The starting design was a 63-residue, three-helix minibinder, modelled against a putative dithiol-disulfide isomerase involved in polyketide biosynthesis, from Pseudomonadaceae. All structures and binding outcomes here were computed, not measured.

Target sequence: MKKITVEVWSDFVCPWCWIAKKRLEKAIDALGHEVEIIPRAYRLANGLNPIPFSQALVQKTGSKAQAEVFMKAVQVNASLEGLDYQFDGMRFGDTTAAHQYVKTISDPPLQARFIERLYLAGTTEGKDIFNEQILRDLAREVGVPDLHGLDSAEAAIRSDEAAVNRFGTGIPLFVINGNRHIAGAQDSAVFTKALRAAVEELLSDDDALSATSCSISGCTA

Starting design: SEEEELKFKTLSWLSQADMMDMNPKEIIEELIEISEYALERVKDEEFRKMLKEHIEKLKRKLQ

Predicted starting complex, target first:
């Protein structure tokens, strides 16, 4: 049986990325078809020294009041997925080291465990995921005893980021079988519909040019 | 309530756009459309004030 692929572009300082990941996983669990998830890197804050997340959001919105309203929206959406966002401990900054370490893990199940551990560490536990020793400790916790940086890992990060720019959507970004994209932390029903359509295309053996693409305003066939 | 759902759906998208630095013209136009749709239907005056201010911010980004 052919396998569906889902490429996922995300960043560990993107609060909507962990929410979207959970919504995708819920849809996959209900699908009844094998799905390969391929993590791709994106850095919202490349070159930026880490600052408190709420401070970064005030700078982006230009208003403390708007930042508080937006964080509340994130918190409500996160709680619906069983996630506990602790904004006081969250930071916004350059995640290059975290992404490089993810790229060095060749075993997909292990890589996936490390990705989830990074989200938990930075979002809920207030850990400094910008610090290399912290990243090594987290990797060790999930069974990756020694992390090695690779020069090609940074080039792979830049290649991943170029793909996001081609779509023009920002992150989180999901590309199903290389031809359908879903932008943003959509409801899990949107992922379910797109995944089911991808299964139907595989079963029909059609040479499909059809792509369901989902932007913030809706989906197109 | 339908109004509360509309408020949170709108905030969720505006929050995502600001946090992700989503600046492509098409996305900004979509955010304006969603925000104006909500502005026509939401009665909460504090929410309406925030939304009007945010729509103006989005329109300036198109300049």
């Amino acid at each position: 049986m052919k396998k569906i692929t889902v490429e996922v572009w995300s960043d560990f300082v993107c609060p909507w990325c962990w929410i979207a990941k959970k919504r995708l996983e819920k849809a996959i669990d209900a699908l009844g078809h094998e799905v390969e998830i391929i993590p791709r890197a994106y850095r919202l804050a490349n070159g930026l020294n880490p600052i408190p997340f709420s401070q970064a959001l005030v700078q982006k919105t230009g208003s403390k009041a708007q930042a508080e309203v937006f964080m509340k929206a994130v918190q409500v959406n996160a709680s619906l997925e069983g996630l506990d966002y602790q904004f006081d401990g969250m930071r916004f900054g350059d995640t290059t080291a975290a992404h490089q370490y993810v790229k060095t893990i060749s075993d997909p199940p292990l890589q996936a465990r490390f990705i989830e551990r990074l989200y938990l560490a930075g979002t809920t536990e207030g850990k400094d995921i910008f610090n290399e020793q912290i990243l090594r400790d987290l990797a060790r916790e999930v069974g990756v005893p020694d992390l090695h940086g690779l020069d090609s890992a940074e080039a792979a990060i830049r290649s991943d980021e170029a793909a996001v720019n081609r779509f023009g959507t920002g992150i989180p970004l999901f590309v199903i079988n290389g031809n359908r994209h879903i932008a943003g932390a959509q409801d899990s029903a949107v992922f379910t519909k797109a995944l089911r359509a991808a299964v139907e295309e595989l079963l029909s053996d059609d040479d499909a040019l059809s792509a369901t693409s989902c932007s913030i305003s809706g989906c197109t066939a | 309530s339908e109004e509360e759902e509309l408020k949170f759906k709108t905030l969720s998208w505006l929050s995502q756009a600001d946090m992700m630095d989503m600046n492509p013209k098409e996305i900004i136009e979509e955010l304006i459309e969603i925000s104006e749709y909500a502005l026509e239907r939401v009665k909460d005056e504090e929410f309406r004030k925030m939304l009007k201010e945010h729509i103006e911010k989005l329109k300036r980004k198109l300049q």

The binder's first helix lay across the target's Trp16 and the target helix bearing Val69, Phe70, Val76 and Asn77. At its end, binder Met19 sat among target Pro15, Phe53, Leu57, Phe70 and Val74. The following loop reached target Lys60, Gly168 and Ile171, the second helix met target Ser215 and Ile216, and the third rested on target Gln66 and Phe70. Each variant was made from the best design so far and compared with it.

W13D put an aspartate in the first helix, where the binder's Trp13 had rested against target Gly184, Gln186 and Ile216. The variant was expected to be a far weaker binder. It could not be placed reliably on the target, so contacts offered no explanation. Either losing the ring or adding a negative charge could have been responsible.

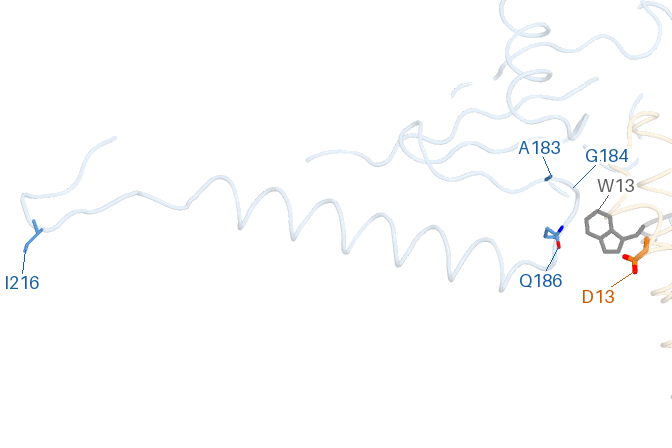
W13D near target Gly184, Gln186 and Ile216, with the old side chain gray, the new one orange and target residues blue. In every panel, a dashed line is a polar contact in that particular model; some don't hold up in repeat predictions, and the text doesn't count them.

D21M replaced the binder's loop residue Asp21, which formed a salt bridge with target Lys60. Predicted binding stayed about the same, and the mutation was not kept. Met21 lay against target Tyr42, while binder Met22 picked up target Gly168. The new packing may have offset the lost charge pair.

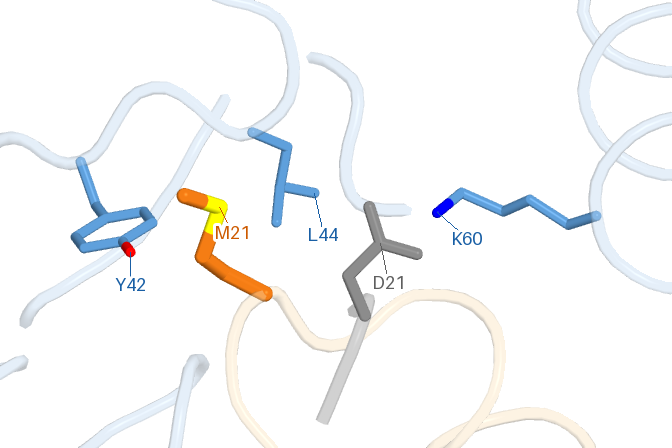
D21M with target Tyr42, Leu44 and Lys60.

S15M lengthened the binder's Ser15, a first-helix residue that hydrogen-bonded to target Trp16 and fitted against both that ring and target Phe70. The mutation was predicted to impair binding and was dropped. No dependable pose emerged, but a methionine may be too large for the space beside these rings, and it has no hydroxyl to preserve the bond.

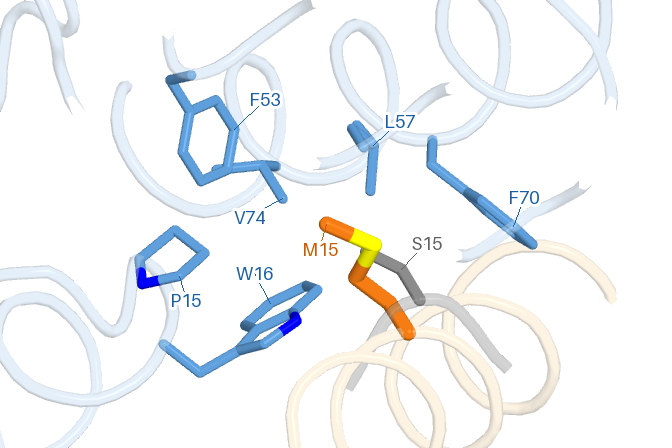
S15M among target Pro15, Trp16, Phe70 and Val74.

In the second helix, E30D shortened the binder's Glu30, which had a hydrogen bond to target Ser215. The modelled interaction was about as strong as before, so the starting design remained the best so far. Asp30 touched and hydrogen-bonded to target Ser217, apparently trading one serine partner for an equivalent one.

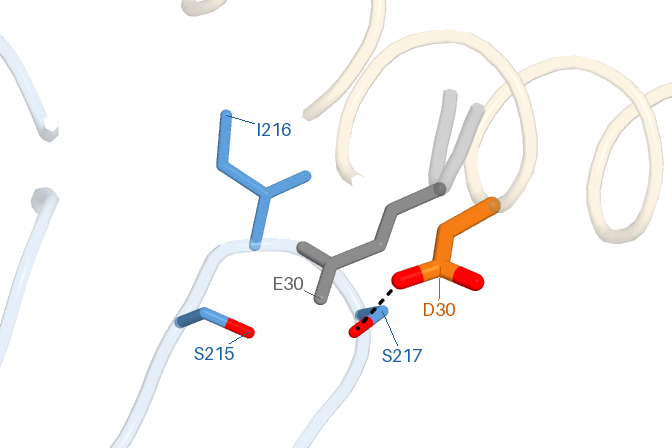
E30D beside target Ser215, Ile216 and Ser217.

L14W enlarged the binder's Leu14, which leaned on target Phe70 from the first helix. This was expected to hurt, and the leucine stayed. The variant's placement was too uncertain to show new contacts. Since tryptophan is also hydrophobic, its bulk or rigid shape was the likelier problem.

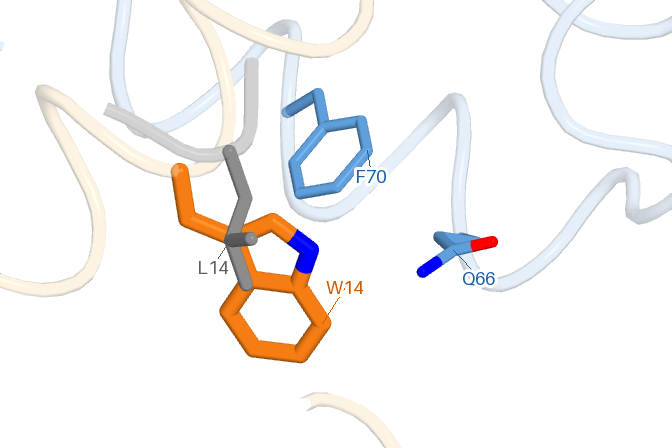
L14W next to target Gln66 and Phe70.

P24T changed the binder's loop at Pro24, which lay against target Gly168. The modelled interaction got stronger, and this variant became the best design so far. Thr24 kept the contact and added a hydrogen bond to that glycine's backbone, while binder Asp21 gained contact with target Tyr42. Unlike proline, threonine can donate hydrogen bonds, which probably suited the exposed backbone of this target loop. A less constrained binder loop may also have contributed.

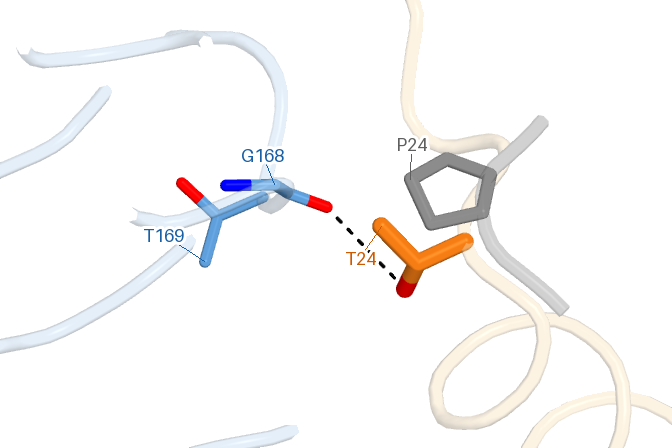
P24T with target Gly168 and Thr169.

D18A trimmed the binder's Asp18, another first-helix neighbour of target Phe70. It was predicted to improve binding and was carried forward with P24T. Ala18 still touched the ring, and binder Ser15 gained a hydrogen bond to the backbone of the same phenylalanine. Binder Met20 exchanged target Pro15 and Leu44 for Pro172, and binder Ile27 reached target Ile216. A carboxylate pays a price for shedding water against a nonpolar face, so a methyl group plausibly let the helix settle more comfortably.

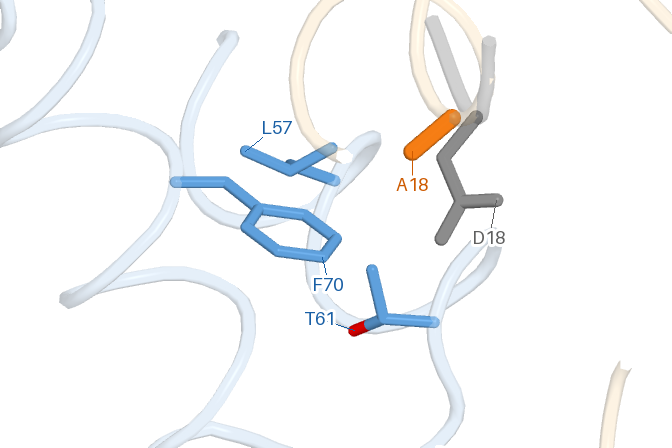
D18A near target Leu57, Thr61 and Phe70.

W13K put a lysine in place of the binder's Trp13, whose ring still met target Gly184, Gln186 and Ile216. It was expected neither to help nor to hurt, and was not adopted. Lys13 found no lasting partner. Binder Asp21 regained its salt bridge to target Lys60, while binder Met20 lost target Cys14 and Trp16 and its backbone hydrogen bond to target Ile171. The ring thus seemed dispensable, which pointed to the aspartate itself as the trouble in W13D, although that variant had a different parent.

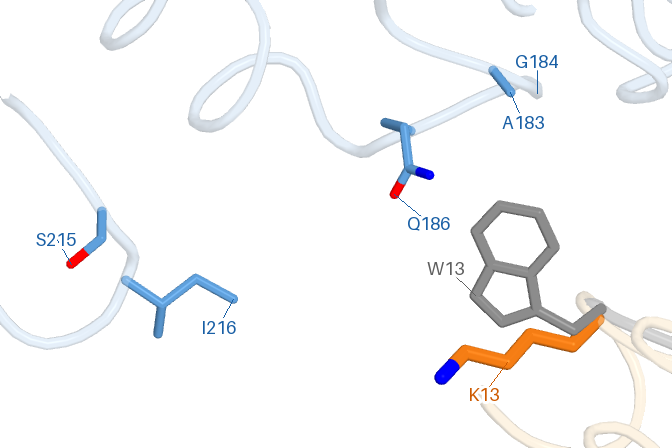
W13K with target Gly184, Gln186 and Ile216.

Q16R/M20R introduced two arginines. The binder's Gln16, in the first helix, had touched target Trp16 and Ala185 and hydrogen-bonded to the alanine's backbone. Binder Met20, in the loop, had lain among target Cys14, Trp16, Ile171 and Pro172, with a backbone bond to the isoleucine. The modelled interaction got much weaker, and both mutations were discarded. Arg16 kept the packing but lost the bond and sat near a like charge, Arg23. Arg20 instead hydrogen-bonded to target Lys60 and Thr169, and binder Trp13 lost its contacts. Repulsion and lost nonpolar packing were both plausible causes, and the effects of the two mutations could not be separated.

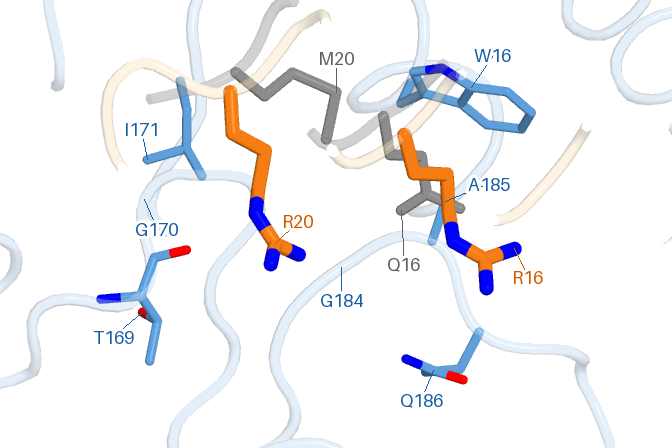
Q16R/M20R near target Trp16, Thr169, Ile171 and Ala185.

Q16V changed only the binder's Gln16, with its packing on target Trp16 and Ala185 and its bond to the Ala185 backbone. The mutation was predicted to impair binding severely and was rejected. Val16 touched only the tryptophan. Binder Met20 lost target Trp16, Pro172 and the bond to Ile171, though binder Met22 gained target Ile216. Both replacements of this glutamine removed the bond to target Ala185, suggesting that a neutral amide with enough reach mattered here.

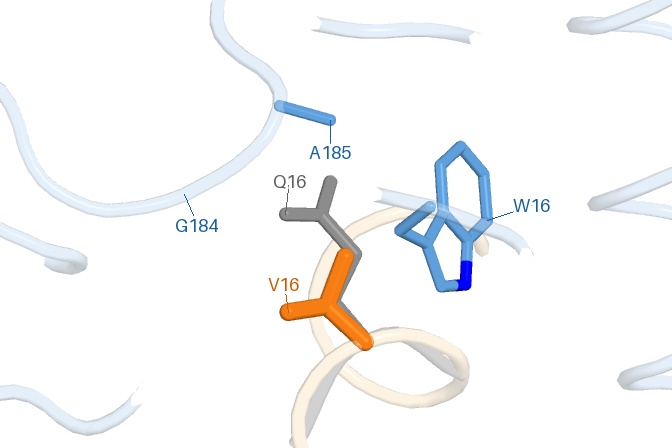
Q16V beside target Trp16, Gly184 and Ala185.

M22S altered the binder's Met22, a loop residue that only grazed target Thr169, Gly170, Ile171 and Gly184. Expected binding was essentially unchanged, and methionine was retained. Ser22 hydrogen-bonded to the backbone of target Gly168 and touched Thr169. Meanwhile binder Met20 left target Cys14, Trp16 and Pro172 for Ala183, so gains and losses along the loop may have cancelled.

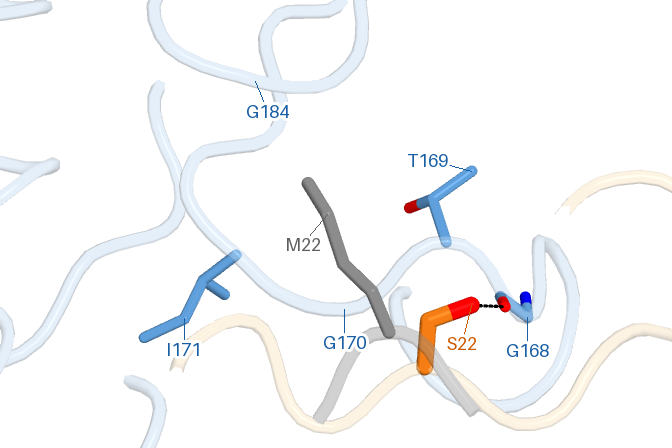
M22S with target Gly168, Thr169, Gly170 and Ile171.

E30K/I34T changed the second helix, where binder Glu30 hydrogen-bonded to target Ser215 and binder Ile34 rested on target Ile216. The result was expected to be a weaker binder and was set aside. Neither new residue held a consistent contact. Binder Trp13 also lost target Gly184 and Ile216, and binder Thr24 lost its bond to target Gly168. This side of the interface seemed to have loosened, though neither mutation could be blamed alone.

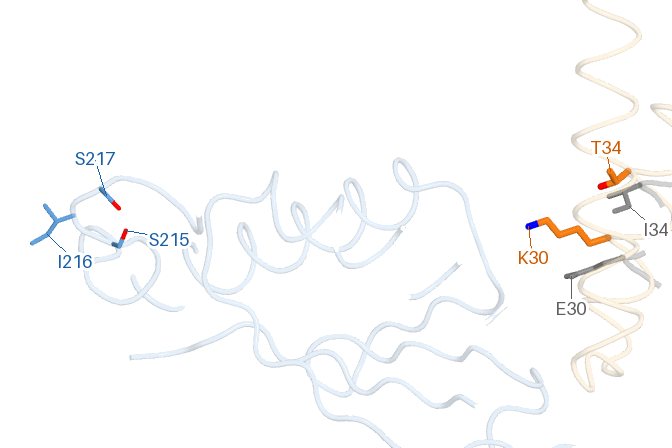
E30K/I34T alongside target Ser215, Ile216 and Ser217.

F8V shrank the binder's Phe8, which by then covered target Val76, Asn77 and Leu80 from early in the first helix. The modelled interaction weakened, so phenylalanine was kept. Val8 merely brushed target Asn77, binder Ser12 lost its hydrogen bond to that asparagine, and binder Ile27 came off target Ile216. Valine was probably too short to span the gap between the helices.

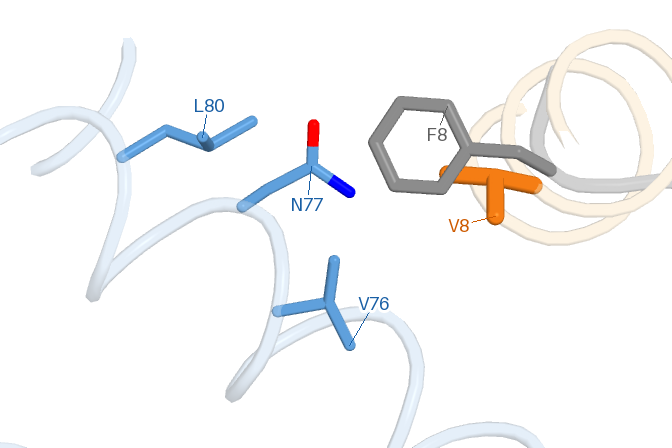
F8V opposite target Val76, Asn77 and Leu80.

L14D placed an aspartate where the binder's Leu14 met target Phe70. It was expected to hurt greatly and was not carried forward. With no trustworthy pose, the cause could only be inferred: a charge suits an aromatic face poorly, and aspartate is less favorable in a helix than leucine. Together with L14W, this suggested a preference for a medium-sized nonpolar side chain.

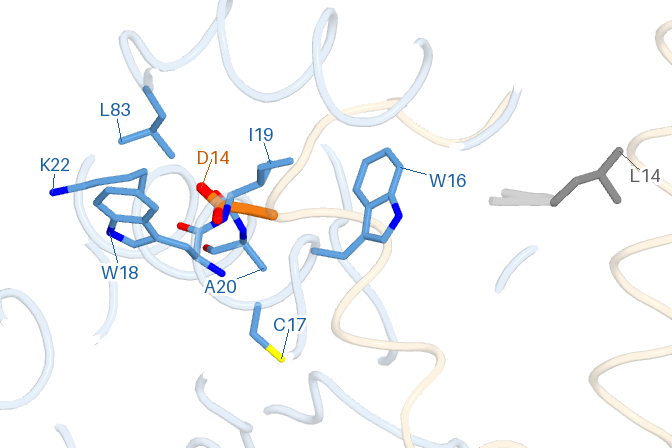
L14D laid onto the earlier design's pose, with target Trp16, Cys17, Trp18, Ile19 and Leu83 among the residues drawn.

In the third helix, H54I replaced the binder's His54, which at this stage hydrogen-bonded to target Gln66 and touched Phe70. The variant was expected to be a stronger binder, and H54I joined P24T and D18A. Ile54 packed against both target residues, and binder Met50 gained contact with target Gln66 and Val69, although binder Ile27 lost target Ile216. Better nonpolar coverage around the phenylalanine probably outweighed the lost hydrogen bond.

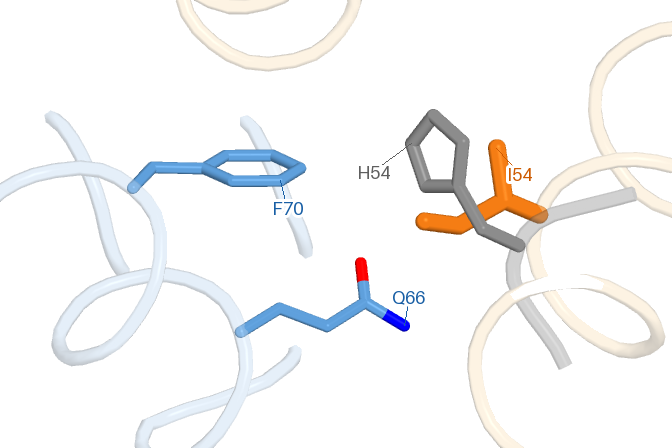
H54I with target Gln66 and Phe70.

W13K/I27Q replaced the binder's Trp13, then lying on target Gly184 and Gln186, and its second-helix Ile27, which touched target Thr169. The pair was predicted to improve binding, and both mutations were kept. Lys13 only skimmed target Gln186, whereas Gln27 hydrogen-bonded to target Thr169. Binder Met19 gained target Trp16, binder Met22 gained target Gly168, and binder Met20 moved from target Cys14 and Trp16 to Gly170. The new hydrogen bond was a plausible contributor, since W13K alone had been neutral in an earlier design, but I27Q was never tested by itself.

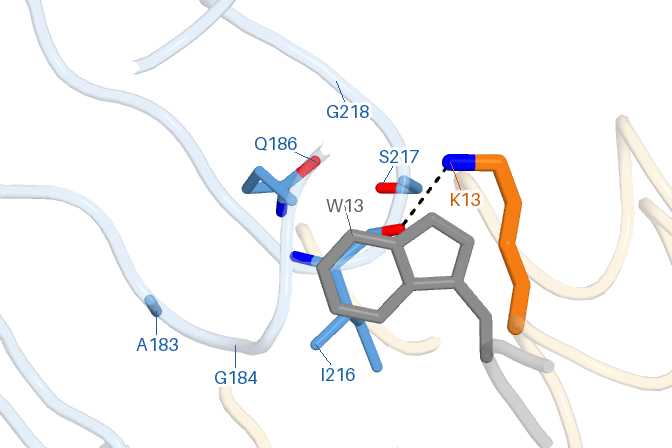
The W13K mutation of this pair, near target Gly184, Gln186 and Ile216.

The best design overall carried W13K/D18A/P24T/I27Q/H54I. Its interface was predicted with confidence, and it was expected to be a far stronger binder than the start.

Final design: SEEEELKFKTLSKLSQAAMMDMNTKEQIEELIEISEYALERVKDEEFRKMLKEIIEKLKRKLQ

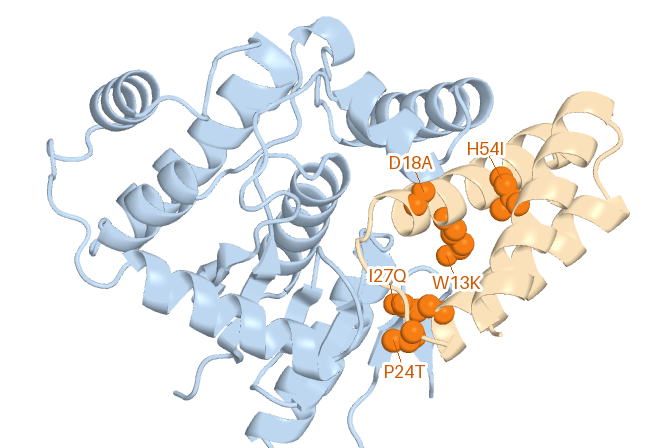
The whole final complex, with the target pale blue, the binder pale orange and the side chains that differ from the start as orange spheres.

The predictions favored a close, nonpolar fit around the target's Phe70, supplied by binder Leu14, Ala18 and Ile54. Binder Met19 sat in the adjoining hydrophobic pocket, though it was never varied. They also favored a large hydrophobic side chain at binder position 8, a small hydrogen-bonding one at 15, and glutamine at 16 to reach the backbone of target Ala185. Facing target Gly168 and Thr169, the preferred designs had neutral polar residues, threonine at binder position 24 and, less certainly, glutamine at 27.

Binder positions 13, 21, 22 and 30 each tolerated a substitution. The changes to avoid, by these predictions, were aspartate at binder positions 13, 14 or 18, extra bulk at 14 or 15, valine at 8 or 16, and the pairs Q16R/M20R and E30K/I34T.